A histidine surrounded by glutamates marks this site on the target, a metallopeptidase family protein from Desulfuromonadales. The binder is a helical minibinder of 73 residues. None of its versions has been made or assayed: structures and binding outcomes alike are computed.

Target sequence: MVKRRSFEERIEEVVSGLPEEYAGRLDNLVFIVEERPDAEKLAALGFDAPEELLGYYDGIPLTERTHDQVSYGPDRIYLFRRAIEEESKVSGLPLQRVIRETMWHEIAHYFGFSEEEMDPIEAQWLGGE

Starting binder: NKIKKIIFYILWRAKRRFIRAYPGLSKEEIKAFIKKVKKVVKKMDEEELKRFLSKLKSGVSLEYLLDVVEKNQ

Predicted structure:
Amino acid sequence: MVKRRSFEERIEEVVSGLPEEYAGRLDNLVFIVEERPDAEKLAALGFDAPEELLGYYDGIPLTERTHDQVSYGPDRIYLFRRAIEEESKVSGLPLQRVIRETMWHEIAHYFGFSEEEMDPIEAQWLGGE
Amino acid sequence: NKIKKIIFYILWRAKRRFIRAYPGLSKEEIKAFIKKVKKVVKKMDEEELKRFLSKLKSGVSLEYLLDVVEKNQ
């Protein structure tokens, strides 16, 4: 019988699966799981329904930070469990894959990668797997 | 630009859905196509962006995006 992984355990696996040069650079970053985004967050980001938003990076990307910023308190990546589970059900993709792809997208924003860099960097993060 | 960020997020999700929905197209073909859509979006003015976003929120179809790319070539 295979033990079922919690949502939080699946997040840890995604982080552990990043190449060493990237995993070691996540110092001031925390992952926060919420059931769904609240209405204020949705409206501020321009979304109408909670299922539209699977995750969200809240912070200043590393490449956009200036030396005049004295405090580097933890940045936050939010993961919205109901939207992620809904996407897994609708798409037929395994839950772990939806979590991984959602997290990688937001982690890429944390690193400040451009939209053009997303596909090559995601391929590198798969490590040939 | 906030509207562009929302559009790019919607296109990222659509890319993933298209890869699954259209197995006759390679992953690379779909990625290249979405890149063309993003180039058109980068040229849009604010009124065009608002109209495009409104259309995307009603449903993202490959056919509609093909029309967008073809009309802007």
């Amino acid at each position: 019988m295979v033990k079922r992984r919690s949502f939080e355990e699946r997040i840890e696996e995604v982080v552990s699966g990043l190449p060493e040069e990237y995993a070691g650079r996540l110092d001031n970053l925390v992952f926060i799981v919420e059931e769904r985004p609240d209405a204020e967050k949705l409206a501020a980001l321009g979304f109408d329904a909670p299922e539209e938003l699977l995750g969200y990076y809240d912070g200043i990307p590393l490449t956009e930070r200036t030396h005049d910023q004295v405090s580097y308190g933890p940045d936050r990546i939010y993961l919205f469990r109901r939207a992620i589970e809904e996407e897994s059900k609708v798409s037929g993709l395994p839950l772990q894959r939806v979590i991984r792809e959602t997290m990688w997208h937001e982690i890429a924003h944390y690193f400040g990668f451009s939209e053009e860099e997303m596909d090559p960097i995601e391929a590198q993060w798969l490590g040939g797997e | 630009n906030k509207i562009k960020k929302i559009i790019f997020y919607i296109l990222w999700r659509a890319k993933r859905r298209f890869i699954r929905a259209y197995p006759g197209l390679s992953k690379e073909e779909i990625k290249a196509f979405i890149k063309k859509v993003k180039k058109v979006v980068k040229k849009m003015d604010e009124e065009e962006l608002k109209r495009f976003l409104s259309k995307l929120k009603s449903g993202v179809s490959l056919e509609y995006l093909l029309d967008v790319v073809e009309k802007n070539q």

The histidine is target H105, and the binder's first helix lays Y9 and W12 against it. Lysines on the second and third helices reach acidic target residues on either side. Every swap below is in the binder, and each variant is built from and compared with the template, the best design so far.

The K2I variant alters the start of helix 1, where the lysine touches target L45 and hydrogen-bonds to the backbone of target A44. It is predicted to bind neither more strongly nor more weakly, so the template stays. Isoleucine only grazes both residues, which suggests that the lysine's contacts are worth little.

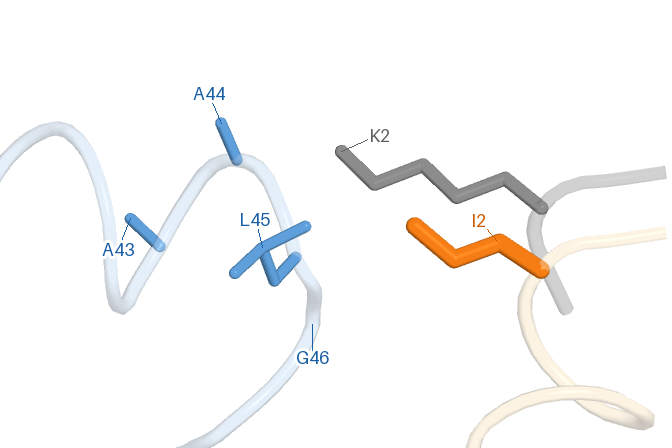
Binder swap K2I, with the old side chain in gray, the new one in orange, and target A43, A44, L45 and G46 in blue. Only one of the repeated predictions is pictured each time, with dashes for its possible hydrogen bonds; some don't hold up in repeat predictions, and the text doesn't count them.

I6A and Y9F come together in helix 1. I6 rests on target G46 and F47, while Y9 meets target F47, L53 and H105 and hydrogen-bonds to the backbone of target L54. The result is a loss of predicted affinity. The variant cannot be placed reliably on the target; reduced nonpolar bulk, the missing hydroxyl or both may be responsible.

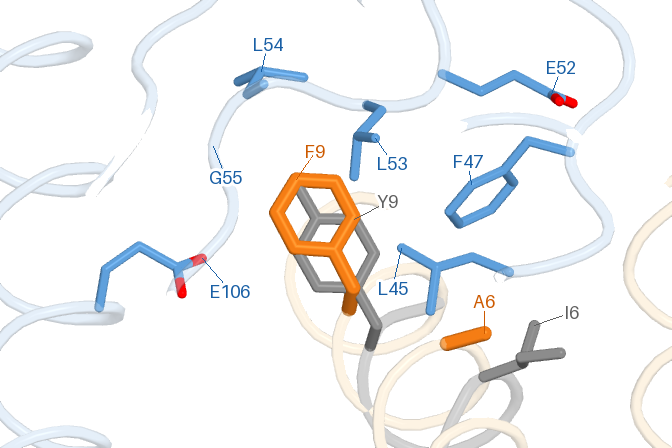
Binder swaps I6A and Y9F, with target F47, L53 and L54.

R13E reverses a charge that pairs with target E87, on a side chain that also touches target L54 and hydrogen-bonds to the target backbone at E51 and E52. K35R accompanies it, at a helix 2 position that just brushes target E116. Set against the template, the variant is a far weaker predicted binder. No dependable pose emerges, and repulsion between the new glutamate and its acidic surroundings is the likeliest cause.

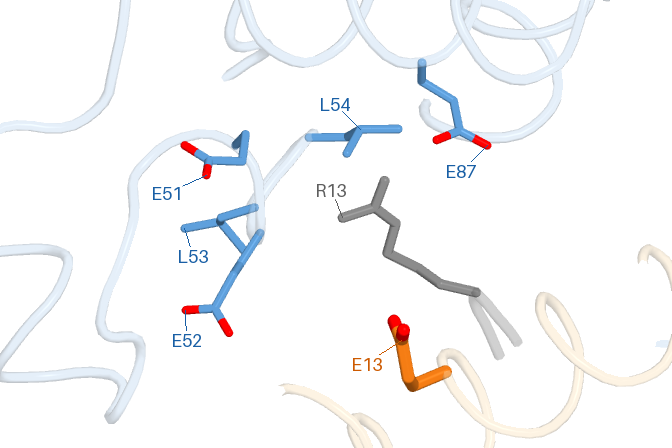
Binder swap R13E, laid onto the template's pose, with target E51, E52, L54 and E87.

R16L and R20K replace two helix 1 arginines, the first salt-bridged to target E101, the second touching target S91 and hydrogen-bonded to its backbone. Think of the pair as a predicted upgrade to binding; it becomes the template. L16 lies against target L93 and E101, and K20 against target G92 and L93. Binder R17 gains a salt bridge to target E87, while binder W12 gains contact with target L54 and loses its hydrogen bond to target H105. Covering the nonpolar L93 plausibly helps, though neither swap can be credited alone.

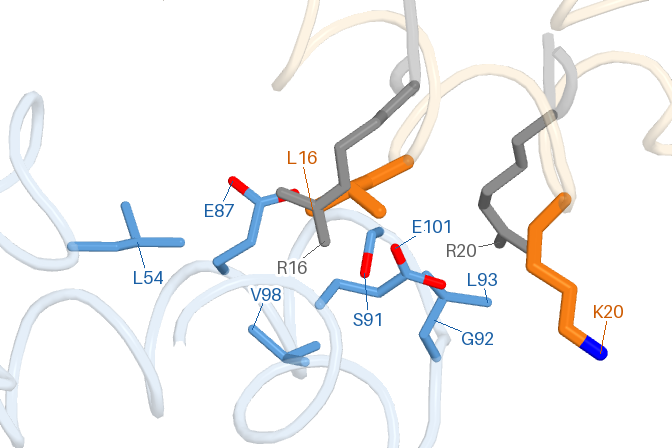
Binder swaps R16L and R20K, with target S91, G92, L93 and E101.

The K27R and K57R variant changes a helix 2 lysine close to the like charge of target R97 and a helix 3 lysine paired with target D48 and E52. Its modelled binding is about the same, and neither swap is kept. R27 adds salt bridges to target E101 and E122 but remains near target R97. Binder R57 keeps both acidic partners and bonds to the backbone of target G46. The added contacts bring no evident benefit.

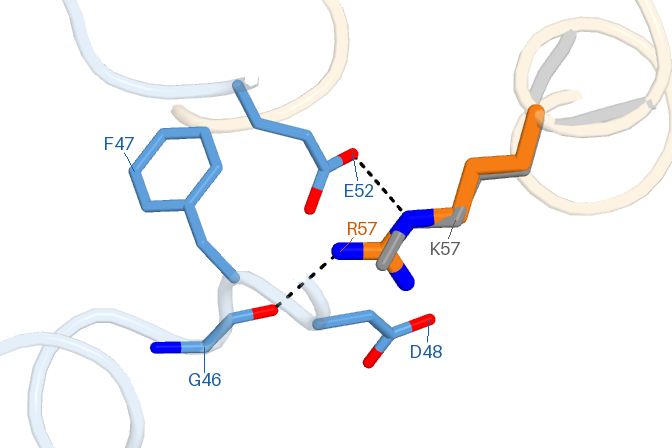
Binder swap K57R, with target G46, F47, D48 and E52.

R17Q and I19D fall late in helix 1, where R17 pairs with target E87 and touches target V90, and I19 leans on target L93. Predicted affinity drops sharply, and the binder's position is left uncertain. Removing a salt bridge and setting a carboxylate beside a leucine could each be costly.

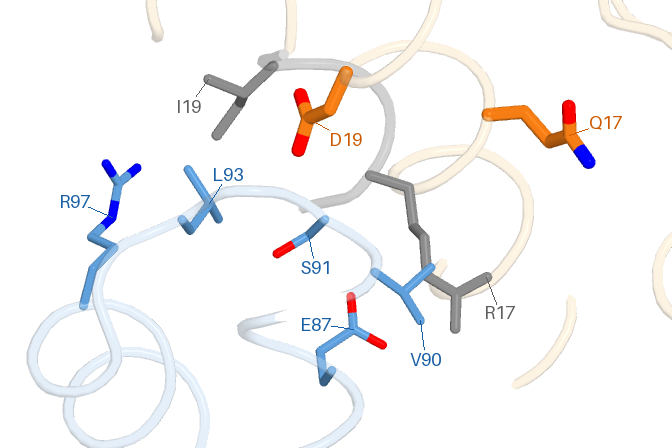
Binder swaps R17Q and I19D, laid onto the template's pose, with target E87, V90 and L93.

F8E replaces a helix 1 ring lying against target E115, and K20R restores arginine beside target G92 and L93. Compared with the template, this is a much weaker binder in the prediction, with no trustworthy placement. The starting design accommodates R20, so suspicion falls on F8E, which would put one glutamate against another.

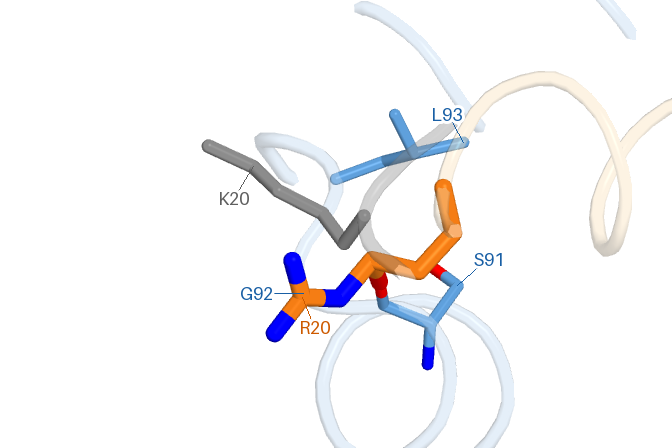
Binder swap K20R, with target S91, G92 and L93.

I6V shortens the side chain over target G46 and F47, while R13Y replaces the arginine that engages target E51, E52, L54 and E87. Consider this a large downgrade to expected binding. The complex is too uncertain to read for contacts. Tyrosine cannot supply the positive charge that this acidic patch seems to favor, although the smaller valine may contribute too.

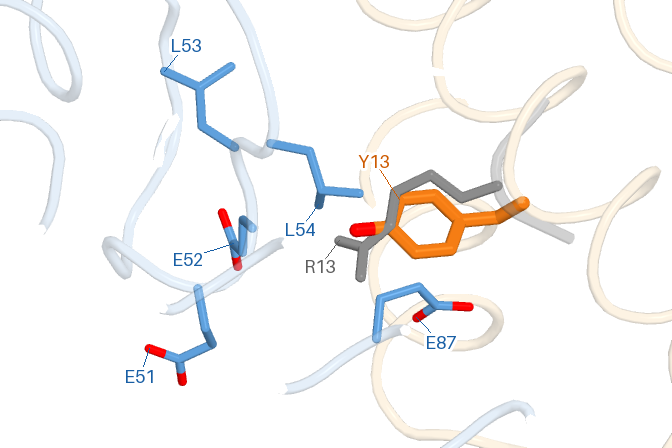
Binder swap R13Y, with target E51, E52, L54 and E87.

The L16A and K27N variant trims the leucine touching target L93 and E101 and removes the positive charge near target R97. It is computed to bind far more weakly and has no well-defined pose. Easing a repulsion should do little harm, so the lost leucine packing is the more probable cause.

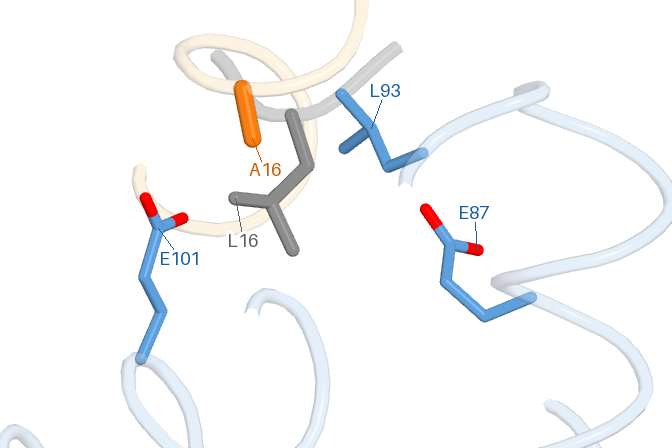
Binder swap L16A, with target E87, L93 and E101.

I6T puts a polar group where isoleucine covers target G46 and F47, and W12R replaces the indole spanning target L54, E101, T102 and H105. The outcome is a heavy loss of predicted affinity, without a reliable bound structure. Arginine might seem suited to an acidic target, but it probably cannot fill in for a broad ring. Threonine may also be a poor partner for target F47.

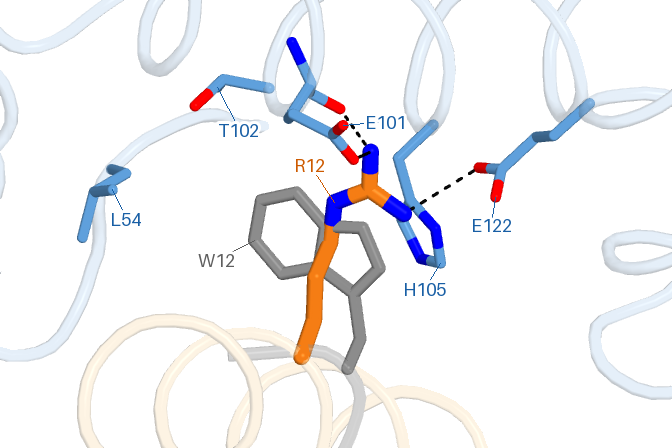
Binder swap W12R, with target L54, E101, T102 and H105.

F8N, on its own, exchanges the ring against target E115 for a small amide. Set against the template, it is a far weaker predicted binder, and its placement is unresolved. This single swap shows that position 8 matters more than its modest contact suggests. Asparagine is uncharged, so the loss of a large packing surface is the likely explanation.

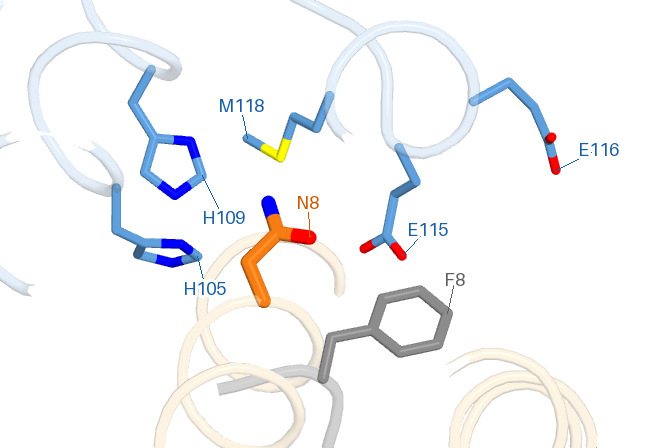
Binder swap F8N, with target H105, H109, E115 and M118.

F8L and Y9F change neighboring rings, one on target E115, the other among target F47, L53 and H105 and bonded to the backbone of target L54. Think of them as a major downgrade to modelled binding. No firm pose results. Leucine may be an inadequate substitute for a flat ring, and both variants containing Y9F fare poorly, but the hydroxyl's role is never isolated.

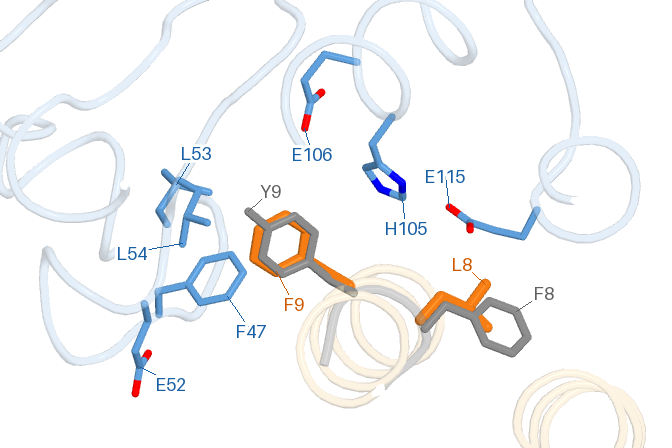
Binder swaps F8L and Y9F, with target F47, L54, H105 and E115.

The K38H variant replaces a helix 2 lysine that, in the current template, forms a salt bridge with target D119. It is predicted to be the stronger binder and becomes the template. Histidine settles against target E115 and E116, while binder K57 loses its bridge to target E52. A compact ring may fit here better than a flexible lysine, though the contacts do not fully explain the gain.

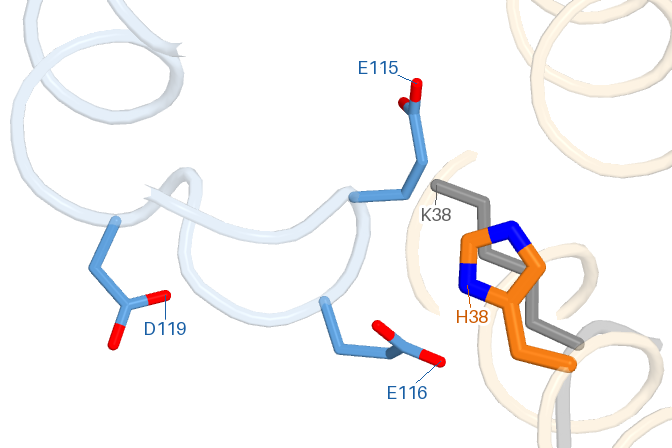
Binder swap K38H, with target E115, E116 and D119.

K15M and K42F make two lysines nonpolar: K15, in helix 1, skims target E122, and K42, in helix 2, lies along target E116 and pairs with its charge. Predicted affinity falls. M15 finds no lasting partner, and binder F42 touches E116 without a salt bridge. Binder L16 also loses target L93, and binder K20 loses target S91. Positive charge probably suits this acidic edge better.

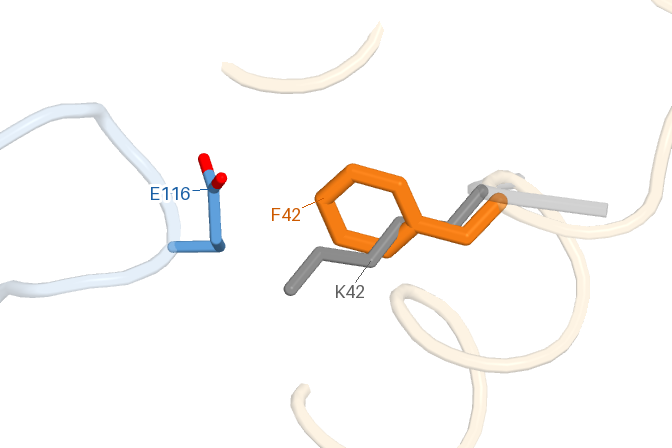
Binder swap K42F, with target E116.

L16R returns arginine to the position against target L93 and E101, and K57S shortens the lysine that pairs with target D48 and bonds to the backbone of target G46. Next to the template, the variant is expected to bind far more weakly. R16 regains its bridge to E101 but leaves L93, while the serine touches target F47 and D48 and makes backbone hydrogen bonds without a charge pair. Binder I6, W12 and R17 lose packing against target F47, L54 and E87 respectively, suggesting that helix 1 sits less snugly.

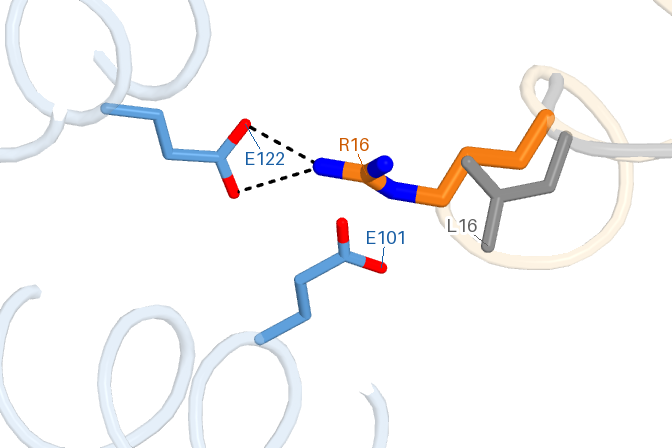
Binder swap L16R, with the template laid onto the variant's pose, beside target E101 and E122.

K2Q changes the lysine contacting target A44 and L45, and F8Y adds a hydroxyl to the ring on target E115. Count the pair as an upgrade to predicted binding; both enter the template. Q2 hydrogen-bonds to the backbone of L45 and Y8 stays on E115, while binder H38 and K42 lose packing against target E116. Keeping a ring at position 8 fits the earlier results, but the source of the gain is unclear.

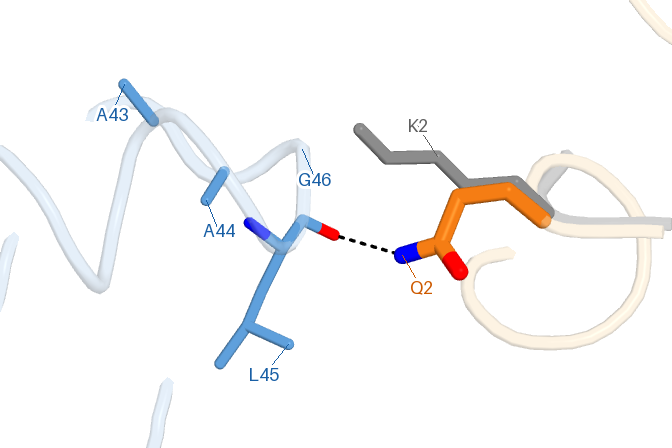
Binder swap K2Q, with target A44, L45 and G46.

The K15I and H38R variant removes a lysine now salt-bridged to target D119 and a histidine now only lightly touching target E115 and E116. In the prediction it binds much more weakly, with no settled position on the target. Both variants with a nonpolar residue at position 15 lose ground, hinting that its charge matters, though a long arginine at position 38 may also fit badly.

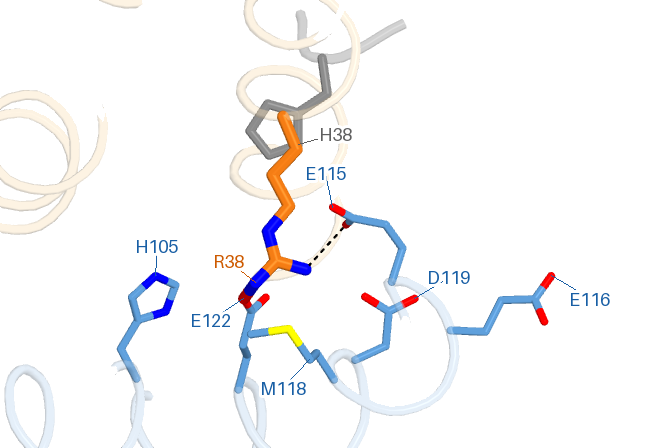
Binder swap H38R, with target E115, E116 and D119.

K27E reverses the charge of the helix 2 lysine that sits near target R97. It yields a gain in predicted affinity and is kept. E27 forms a salt bridge with R97, so the benefit probably comes from turning repulsion into attraction, which neither arginine nor asparagine at this position could do with a charge pair.

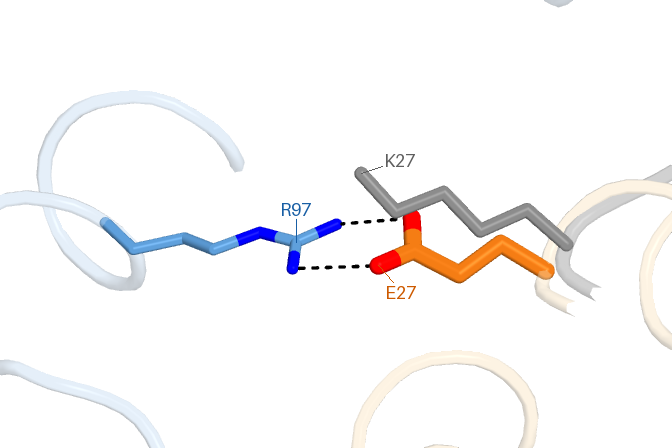
Binder swap K27E, with target R97.

The best design carries K2Q, F8Y, R16L, R20K, K27E and K38H. It is predicted to bind far better than the start, and its interface is modelled with confidence.

Final binder: NQIKKIIYYILWRAKLRFIKAYPGLSEEEIKAFIKKVHKVVKKMDEEELKRFLSKLKSGVSLEYLLDVVEKNQ

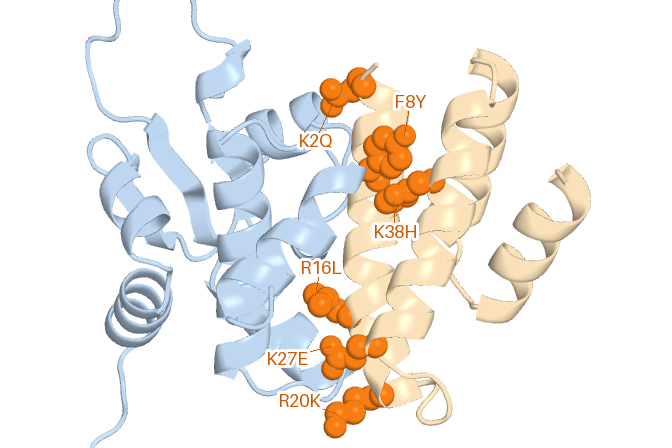
The final complex, with the target in pale blue, the binder in pale orange and side chains that differ from the start as orange spheres.

The predictions favor a binder whose first helix carries the interface with large nonpolar and aromatic side chains. That means I6 on target F47, Y9 and W12 around target H105, phenylalanine or tyrosine at position 8 against target E115, and L16 and I19 on target L93, with K20 alongside. Position 2 accepts several kinds of side chain, and histidine is preferred to lysine at position 38.

Around that core, the predictions favor charges matched to their local partners. Binder R13 and R17 face target E87, and binder K15, K42 and K57 face target D119, E116 and D48 respectively. Although the site is mostly acidic, binder position 27 does best as a glutamate, opposite target R97.

They disfavor a small polar residue at position 8, shrinking or charging the nonpolar core, placing acids against the target's acidic patches, and stripping the flanking salt bridges. The evidence is most direct at binder positions 2, 8, 27 and 38, where swaps are tried singly; elsewhere it rests on pairs of swaps and their modelled contacts.